The target was the molybdenum ABC transporter ATP-binding protein.

Target sequence: MIELDIQLTQGTFRLEVSAKFNGKATAIFGPSGAGKTTTLDAIAGLRTPDRGAITIDGRPLFSSAGRINVPTHQRHVGYVPQDVALFPHMNVRRNLLYGRHPGTSPPLERVVSMLEIESLVDREVGALSGGERQRVALGRALMSGPSLLLLDEPLAAVDVPLRRRILPYLERVRDELHLPIVYVSHDRDEVQRLADYVVVLDAGRVTAAGAPSSLLGSNLHPE

Starting minibinder sequence: GPEETVARARELAQEYEDAFMSGENIEEKAKALHDKLSKLIDDTDDNDAKYLLKRLQHHYVTFVL

The two are predicted to dock like this:
Amino acid sequence: MIELDIQLTQGTFRLEVSAKFNGKATAIFGPSGAGKTTTLDAIAGLRTPDRGAITIDGRPLFSSAGRINVPTHQRHVGYVPQDVALFPHMNVRRNLLYGRHPGTSPPLERVVSMLEIESLVDREVGALSGGERQRVALGRALMSGPSLLLLDEPLAAVDVPLRRRILPYLERVRDELHLPIVYVSHDRDEVQRLADYVVVLDAGRVTAAGAPSSLLGSNLHPE
Amino acid sequence: GPEETVARARELAQEYEDAFMSGENIEEKAKALHDKLSKLIDDTDDNDAKYLLKRLQHHYVTFVL
């Protein structure tokens, strides 16, 4: 369980999030500018809240009252940003193995099979399509052996047919690797399929939280 | 200024990438990069620059340390 109770200011924008994330895959859902990425950045330690607390399974990552601010590399999170950045001078294999730890990382063969990128391992990064880059970036994050996966709009740069093909890979990561996922999305259908818990943000505040079907309506009433 | 600080951080990261290709003492080199970036982060007052430096640090260092 991830617990957030934070306040964070960026210029004129103010984020105030008080939420518990109870699912194996929790979506932070809302319109552009709602504070979704900033919330994810706070969990990762890339942005420091002005005050409050962040805990994962009872372990404090941030506490203003306790004067705790765990550095990003000690949080054991795999972070995949929206603007995917692979090392351009390394081929796919080298990117995947960059942070591999023999004692904690899943086998390379399992990751490349799960993400269907076996045929890409000897390719240069510049030759990859957007969908291929996304799967390689996800694979690289998994190969570091994280205890939590953080995804910033993982399907936003992917056309609709490819979303249908990539979404099952995220479900497999959730279910086969038993790896908790927190991800940012503005897409209702994506959230309905992947998340078992959703936190709805608008204008820097939580407006609802719960099961996706309860909060986002049914697939019979798309907007 | 903040633009110069970010440029310095990218130069340090490039030196690390070049050394990483040699394959030796990767953990030691990653720790050195982490420490140099941490000093730049601590010396910078601009929050957007701090964020970019922390993302750079996460990108190169988190998976190794």

All structures and effects on binding were computed from models of the complex, not measured.

The first round changed the binder's lysine 54, in helix 3, to arginine. The lysine lay against target Leu46 and hydrogen-bonded to Thr48. Predicted affinity increased, and the variant became the running best. Arginine kept the Leu46 contact but lost the hydrogen bond, so the contacts did not explain the gain.

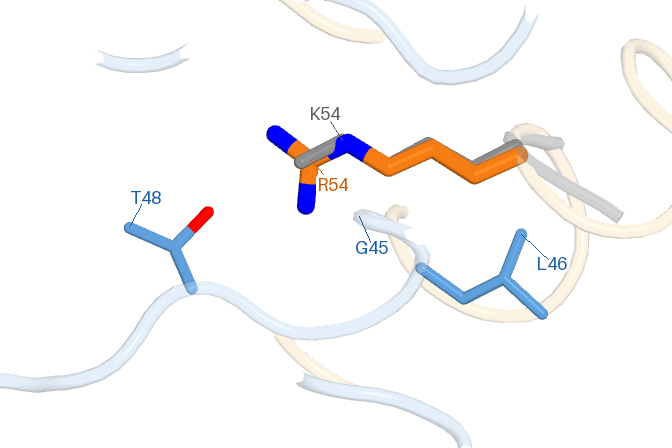
Lysine 54 (gray) to arginine (orange), with target Gly45, Leu46 and Thr48 in blue. Throughout, dashed lines are the polar contacts of just the one model drawn; the text counts only contacts that most of the models share.

Further along helix 3, tyrosine 60 was changed to threonine. Its ring had rested on target Phe87, while its backbone hydrogen-bonded to target Tyr98. Predicted affinity decreased, and tyrosine stayed. The backbone bond survived, but the Phe87 contact vanished, probably because threonine was too short to reach it.

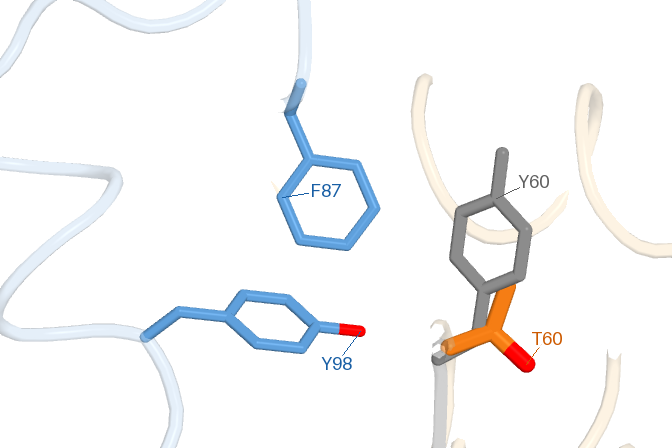
Tyrosine 60 to threonine, with target Phe87 and Tyr98.

Next came phenylalanine 63 to proline, near the end of helix 3. The phenylalanine touched target Ala141 and Ser144 and made a backbone hydrogen bond to His101. This substitution increased predicted affinity and was carried forward. Proline preserved the bond and settled against target Tyr98. Its rigid ring may have suited the helix end, where proline is less disruptive than in the middle.

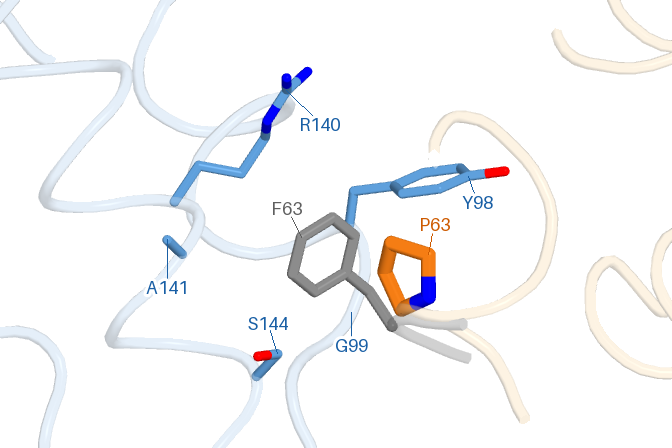
Phenylalanine 63 to proline, with target Tyr98, Ala141 and Ser144.

Round four combined glutamate 17 to arginine in helix 1 with arginine 55 to asparagine in helix 3. The glutamate had grazed target Phe87 and His89, and the arginine target Leu46 and Pro81. Predicted affinity decreased sharply, and both substitutions were dropped. The binder could no longer be placed reliably on the target, leaving the cause and each substitution's share unclear.

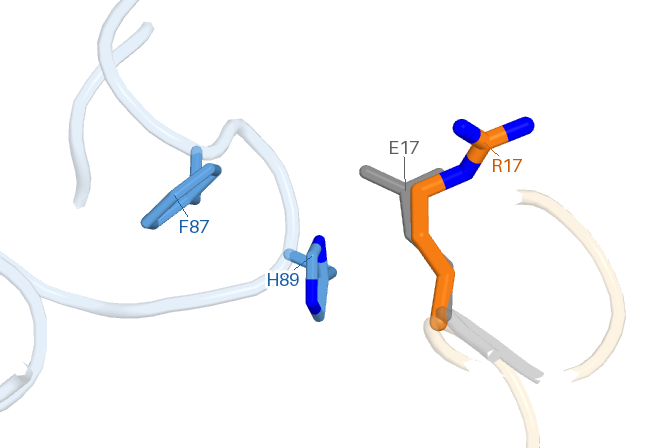
Glutamate 17 to arginine, with target Phe87 and His89.

Phenylalanine 20 to valine, in helix 1, was paired with tyrosine 51 to threonine, in helix 3. The phenylalanine sat against target Met90 and Tyr98; the tyrosine covered target Asp41, Leu46 and Arg47 and hydrogen-bonded to Asp41. The pair decreased predicted affinity and was set aside. Valine made only a backbone hydrogen bond to target Arg94, while threonine bonded to target Arg47 and the Leu46 backbone. Binder Arg55 gained a salt bridge to target Asp41. These polar contacts apparently could not replace the lost aromatic packing, though neither substitution was tested alone.

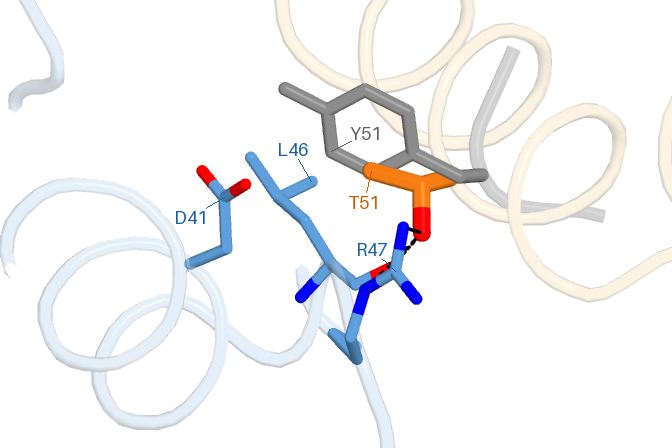
Tyrosine 51 to threonine, with target Asp41, Leu46 and Arg47.

The sixth round changed tyrosine 16, a helix 1 residue hydrogen-bonded to target Tyr98, to arginine. A large decrease in predicted affinity followed, so the running best stood. Arginine found no stable partner, and binder Phe20 lost contact with target Met90. A flexible, charged chain was probably a poor substitute for a ring holding its hydroxyl in place.

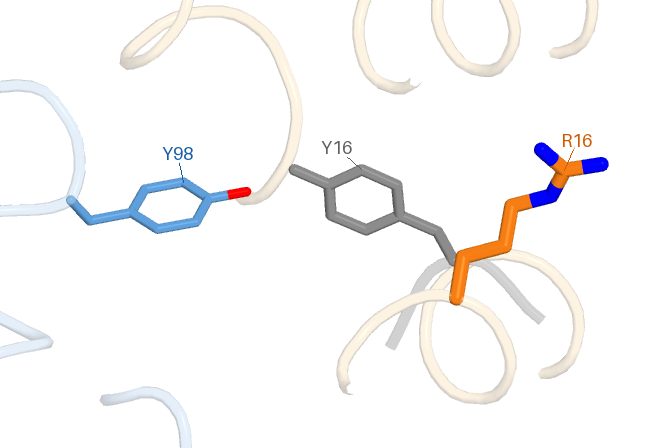
Tyrosine 16 to arginine, with target Tyr98.

Alanine 13 to valine, in helix 1, was then tried with histidine 59 to aspartate, in helix 3. The alanine had no lasting target contact, whereas the histidine leaned on target Ala85 and Phe87. Predicted affinity decreased, and neither was kept. Valine remained out of contact, and aspartate only brushed target Phe87 and Tyr98. A short carboxylate plausibly suited this nonpolar patch poorly, although valine could have contributed.

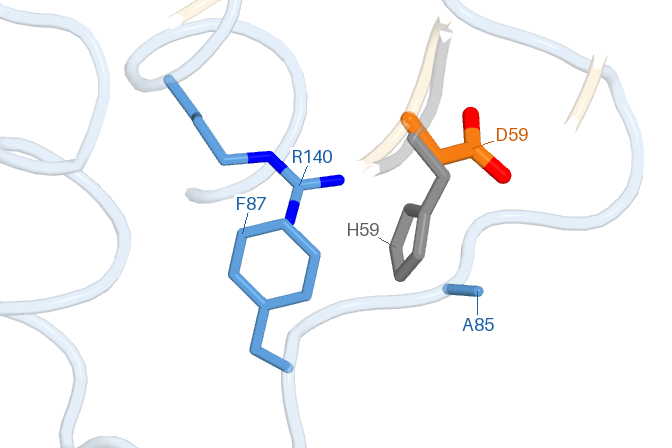
Histidine 59 to aspartate, with target Ala85, Phe87 and Arg140.

Round eight revisited the contact with target Ala85 and Phe87 by changing histidine 59 to arginine. Predicted affinity was essentially unchanged, and histidine remained. Arginine touched both residues and added a hydrogen bond to the Ala85 backbone. Its long hydrocarbon stem may have supplied packing comparable to that of the ring.

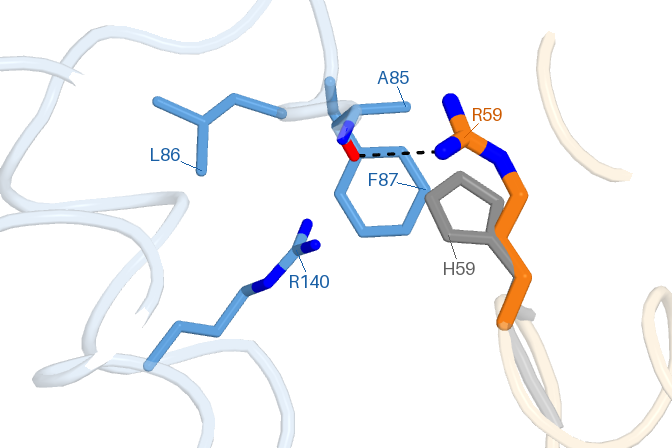
Histidine 59 to arginine, with target Ala85, Leu86, Phe87 and Arg140.

At the binder's C-terminus, leucine 65, which rested on target His73, was changed to arginine. The result was a decrease in predicted affinity, so leucine was retained. Arginine left His73 and hydrogen-bonded to target His76. A bond at the chain end, competing with water, was probably worth less than the nonpolar contact it replaced.

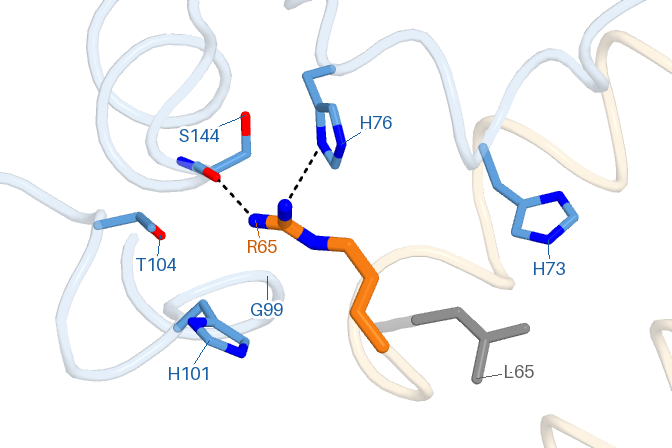
Leucine 65 to arginine, with target His73, His76 and His101.

The tenth round changed tyrosine 60, with its ring on target Phe87 and its backbone bonded to Tyr98, to isoleucine. Predicted affinity decreased, and the substitution was discarded. Both contacts persisted, so merely reaching Phe87 seemed insufficient. Taken with the threonine result, this suggested that a flat aromatic ring fitted better than a smaller, beta-branched side chain, which also tends to destabilize a helix.

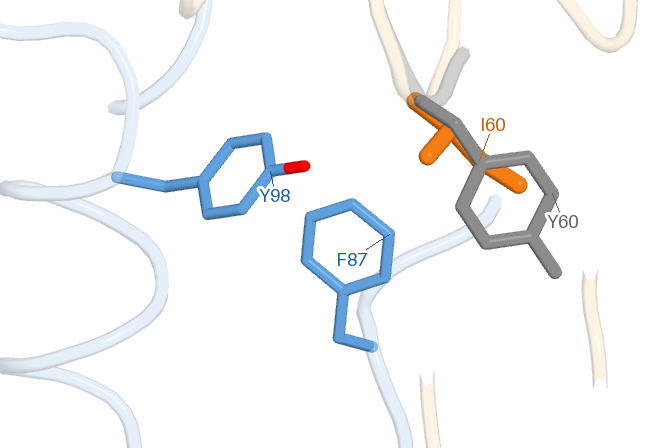
Tyrosine 60 to isoleucine, with target Phe87 and Tyr98.

Methionine 21 to tyrosine, in helix 1, came together with histidine 58 to threonine, in helix 3. The original residues touched target His89 and Tyr79, respectively. With predicted affinity about level, the running best stayed as it was. Both replacements kept those partners, and tyrosine added hydrogen bonds to the side chain and backbone of His89. Each substitution may have been neutral, or their effects may have cancelled.

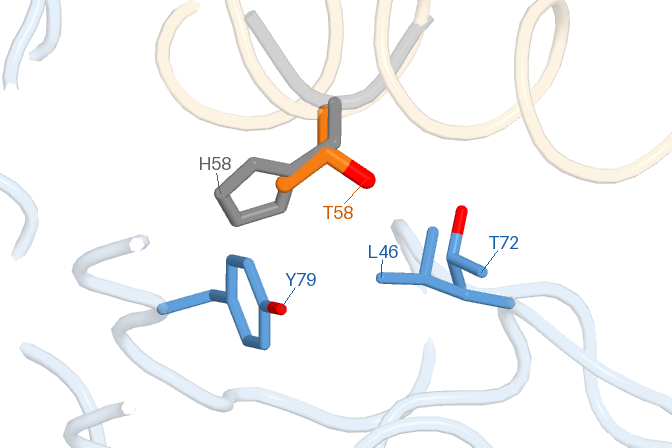
Histidine 58 to threonine, with target Leu46, Thr72 and Tyr79.

Round twelve joined phenylalanine 20 to isoleucine with threonine 62 to asparagine. The phenylalanine contacted target Met90 and Tyr98, and the threonine, in helix 3, target His73. Predicted affinity increased, and both entered the running best. Isoleucine retained the packing that valine had lost and added a backbone hydrogen bond to target Arg94. Asparagine stayed against His73 while touching and hydrogen-bonding to target Thr72, and binder His58 gained a bond to the target's Tyr79 backbone. Adding polar contacts without sacrificing packing probably helped, but the credit could not be divided.

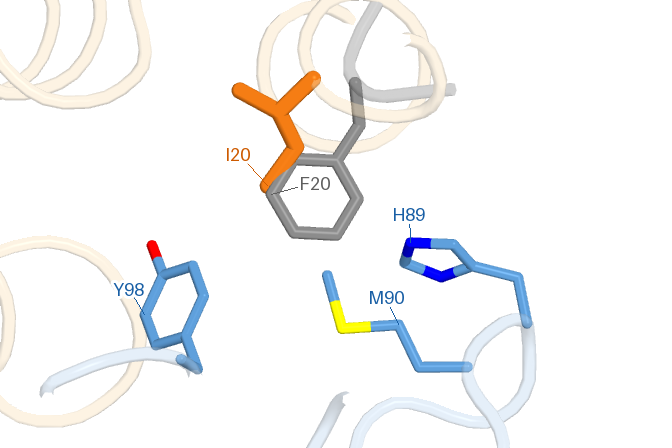
Phenylalanine 20 to isoleucine, with target His89, Met90 and Tyr98.

In helix 2, isoleucine 26, which only skimmed target Tyr98, was changed to leucine. Predicted affinity held steady, and isoleucine was kept. Leucine met Tyr98 more fully, but exchanging such similar side chains at a marginal contact apparently mattered little.

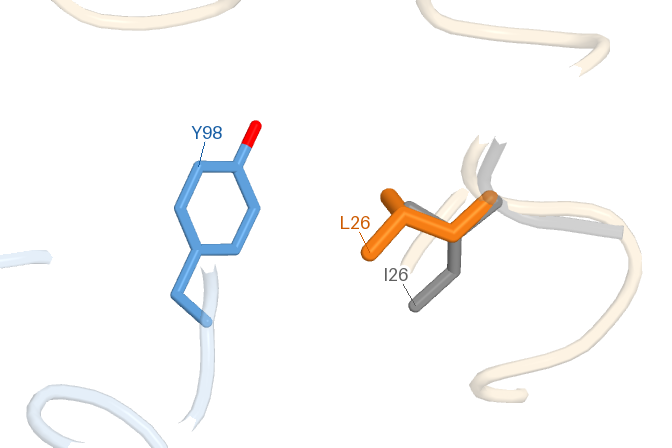
Isoleucine 26 to leucine, with target Tyr98.

Glycine 23, a binder loop residue in faint contact with target Arg94, was changed to tryptophan. There was no appreciable change in predicted affinity, and glycine stayed. The indole lay against target Met90 and Arg94, while binder Ile20 lost its backbone bond to Arg94, perhaps offsetting the added packing.

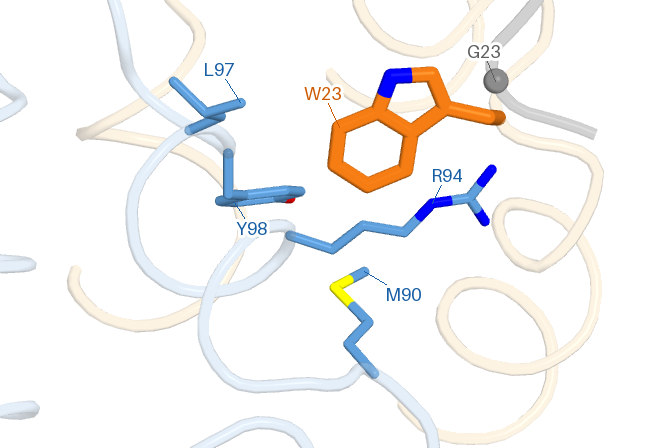
Glycine 23 to tryptophan, with target Met90, Arg94, Leu97 and Tyr98.

Round fifteen changed tyrosine 60, still against target Phe87 and backbone-bonded to Tyr98, to arginine. Predicted affinity decreased steeply, and the variant was rejected. The binder shifted on the target, leaving arginine scarcely in reach of Phe87 and without the backbone bond. Binder Ile20 moved from target Met90, Arg94 and Tyr98 to His89. As with threonine and isoleucine, losing the ring was the likely problem, perhaps compounded here by the charge.

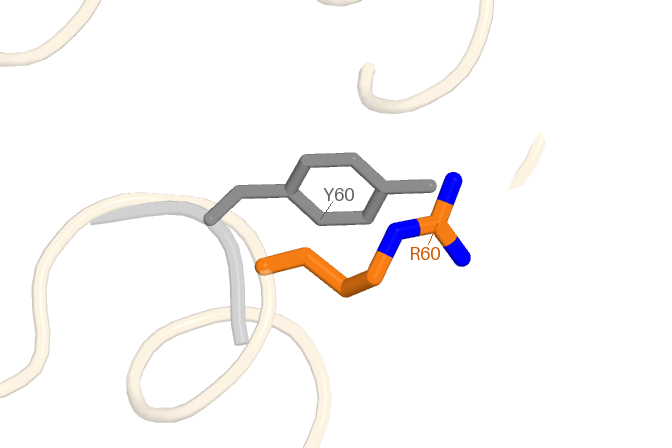
Tyrosine 60 to arginine, with the previous binder laid onto the new pose and no target residue near enough to draw.

The best design overall came from round twelve. It carried lysine 54 to arginine, phenylalanine 63 to proline, phenylalanine 20 to isoleucine and threonine 62 to asparagine. Its predicted affinity was far higher than that of the starting design, and its interface was modelled with confidence.

Final sequence: GPEETVARARELAQEYEDAIMSGENIEEKAKALHDKLSKLIDDTDDNDAKYLLRRLQHHYVNPVL

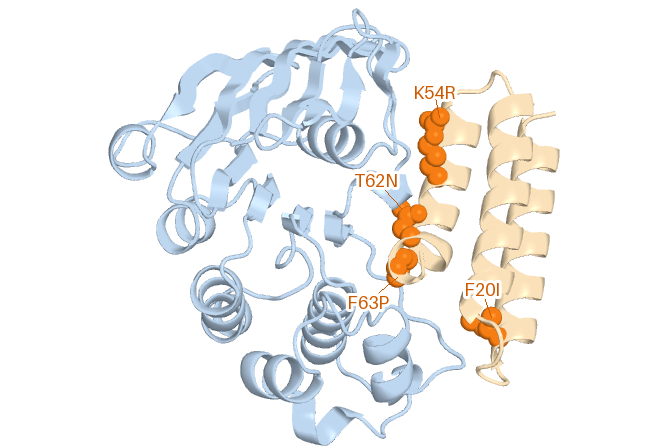
The whole final complex, with the target pale blue, the binder pale orange and side chains that differ from the start as orange spheres.

The predictions favored a binder whose helices 1 and 3 met the target's Phe87, Met90 and Tyr98 with aromatic and nonpolar side chains. The clearest preferences were for tyrosine at binder position 60, against target Phe87, and at 16, hydrogen-bonded to target Tyr98. Binder position 20 appeared to need a hydrophobic residue large enough to reach target Met90 and Tyr98, and proline was preferred to phenylalanine at 63.

Elsewhere, the favored binder placed Tyr51 and Arg54 against target Leu46, Asn62 against target Thr72 and His73, and Leu65 against target His73. Its Asp48 and Arg55 formed salt bridges with target Arg47 and Asp83, respectively, and either histidine or arginine served at binder position 59.

The predictions disfavored arginine at binder positions 16, 60 and 65, and threonine or isoleucine at 60. Binder Arg17 with Asn55, Val20 with Thr51, and Val13 with Asp59 were disfavored as pairs. Extra contacts from binder positions 21, 23 and 26 brought no evident benefit, and new hydrogen bonds generally did not make up for lost packing.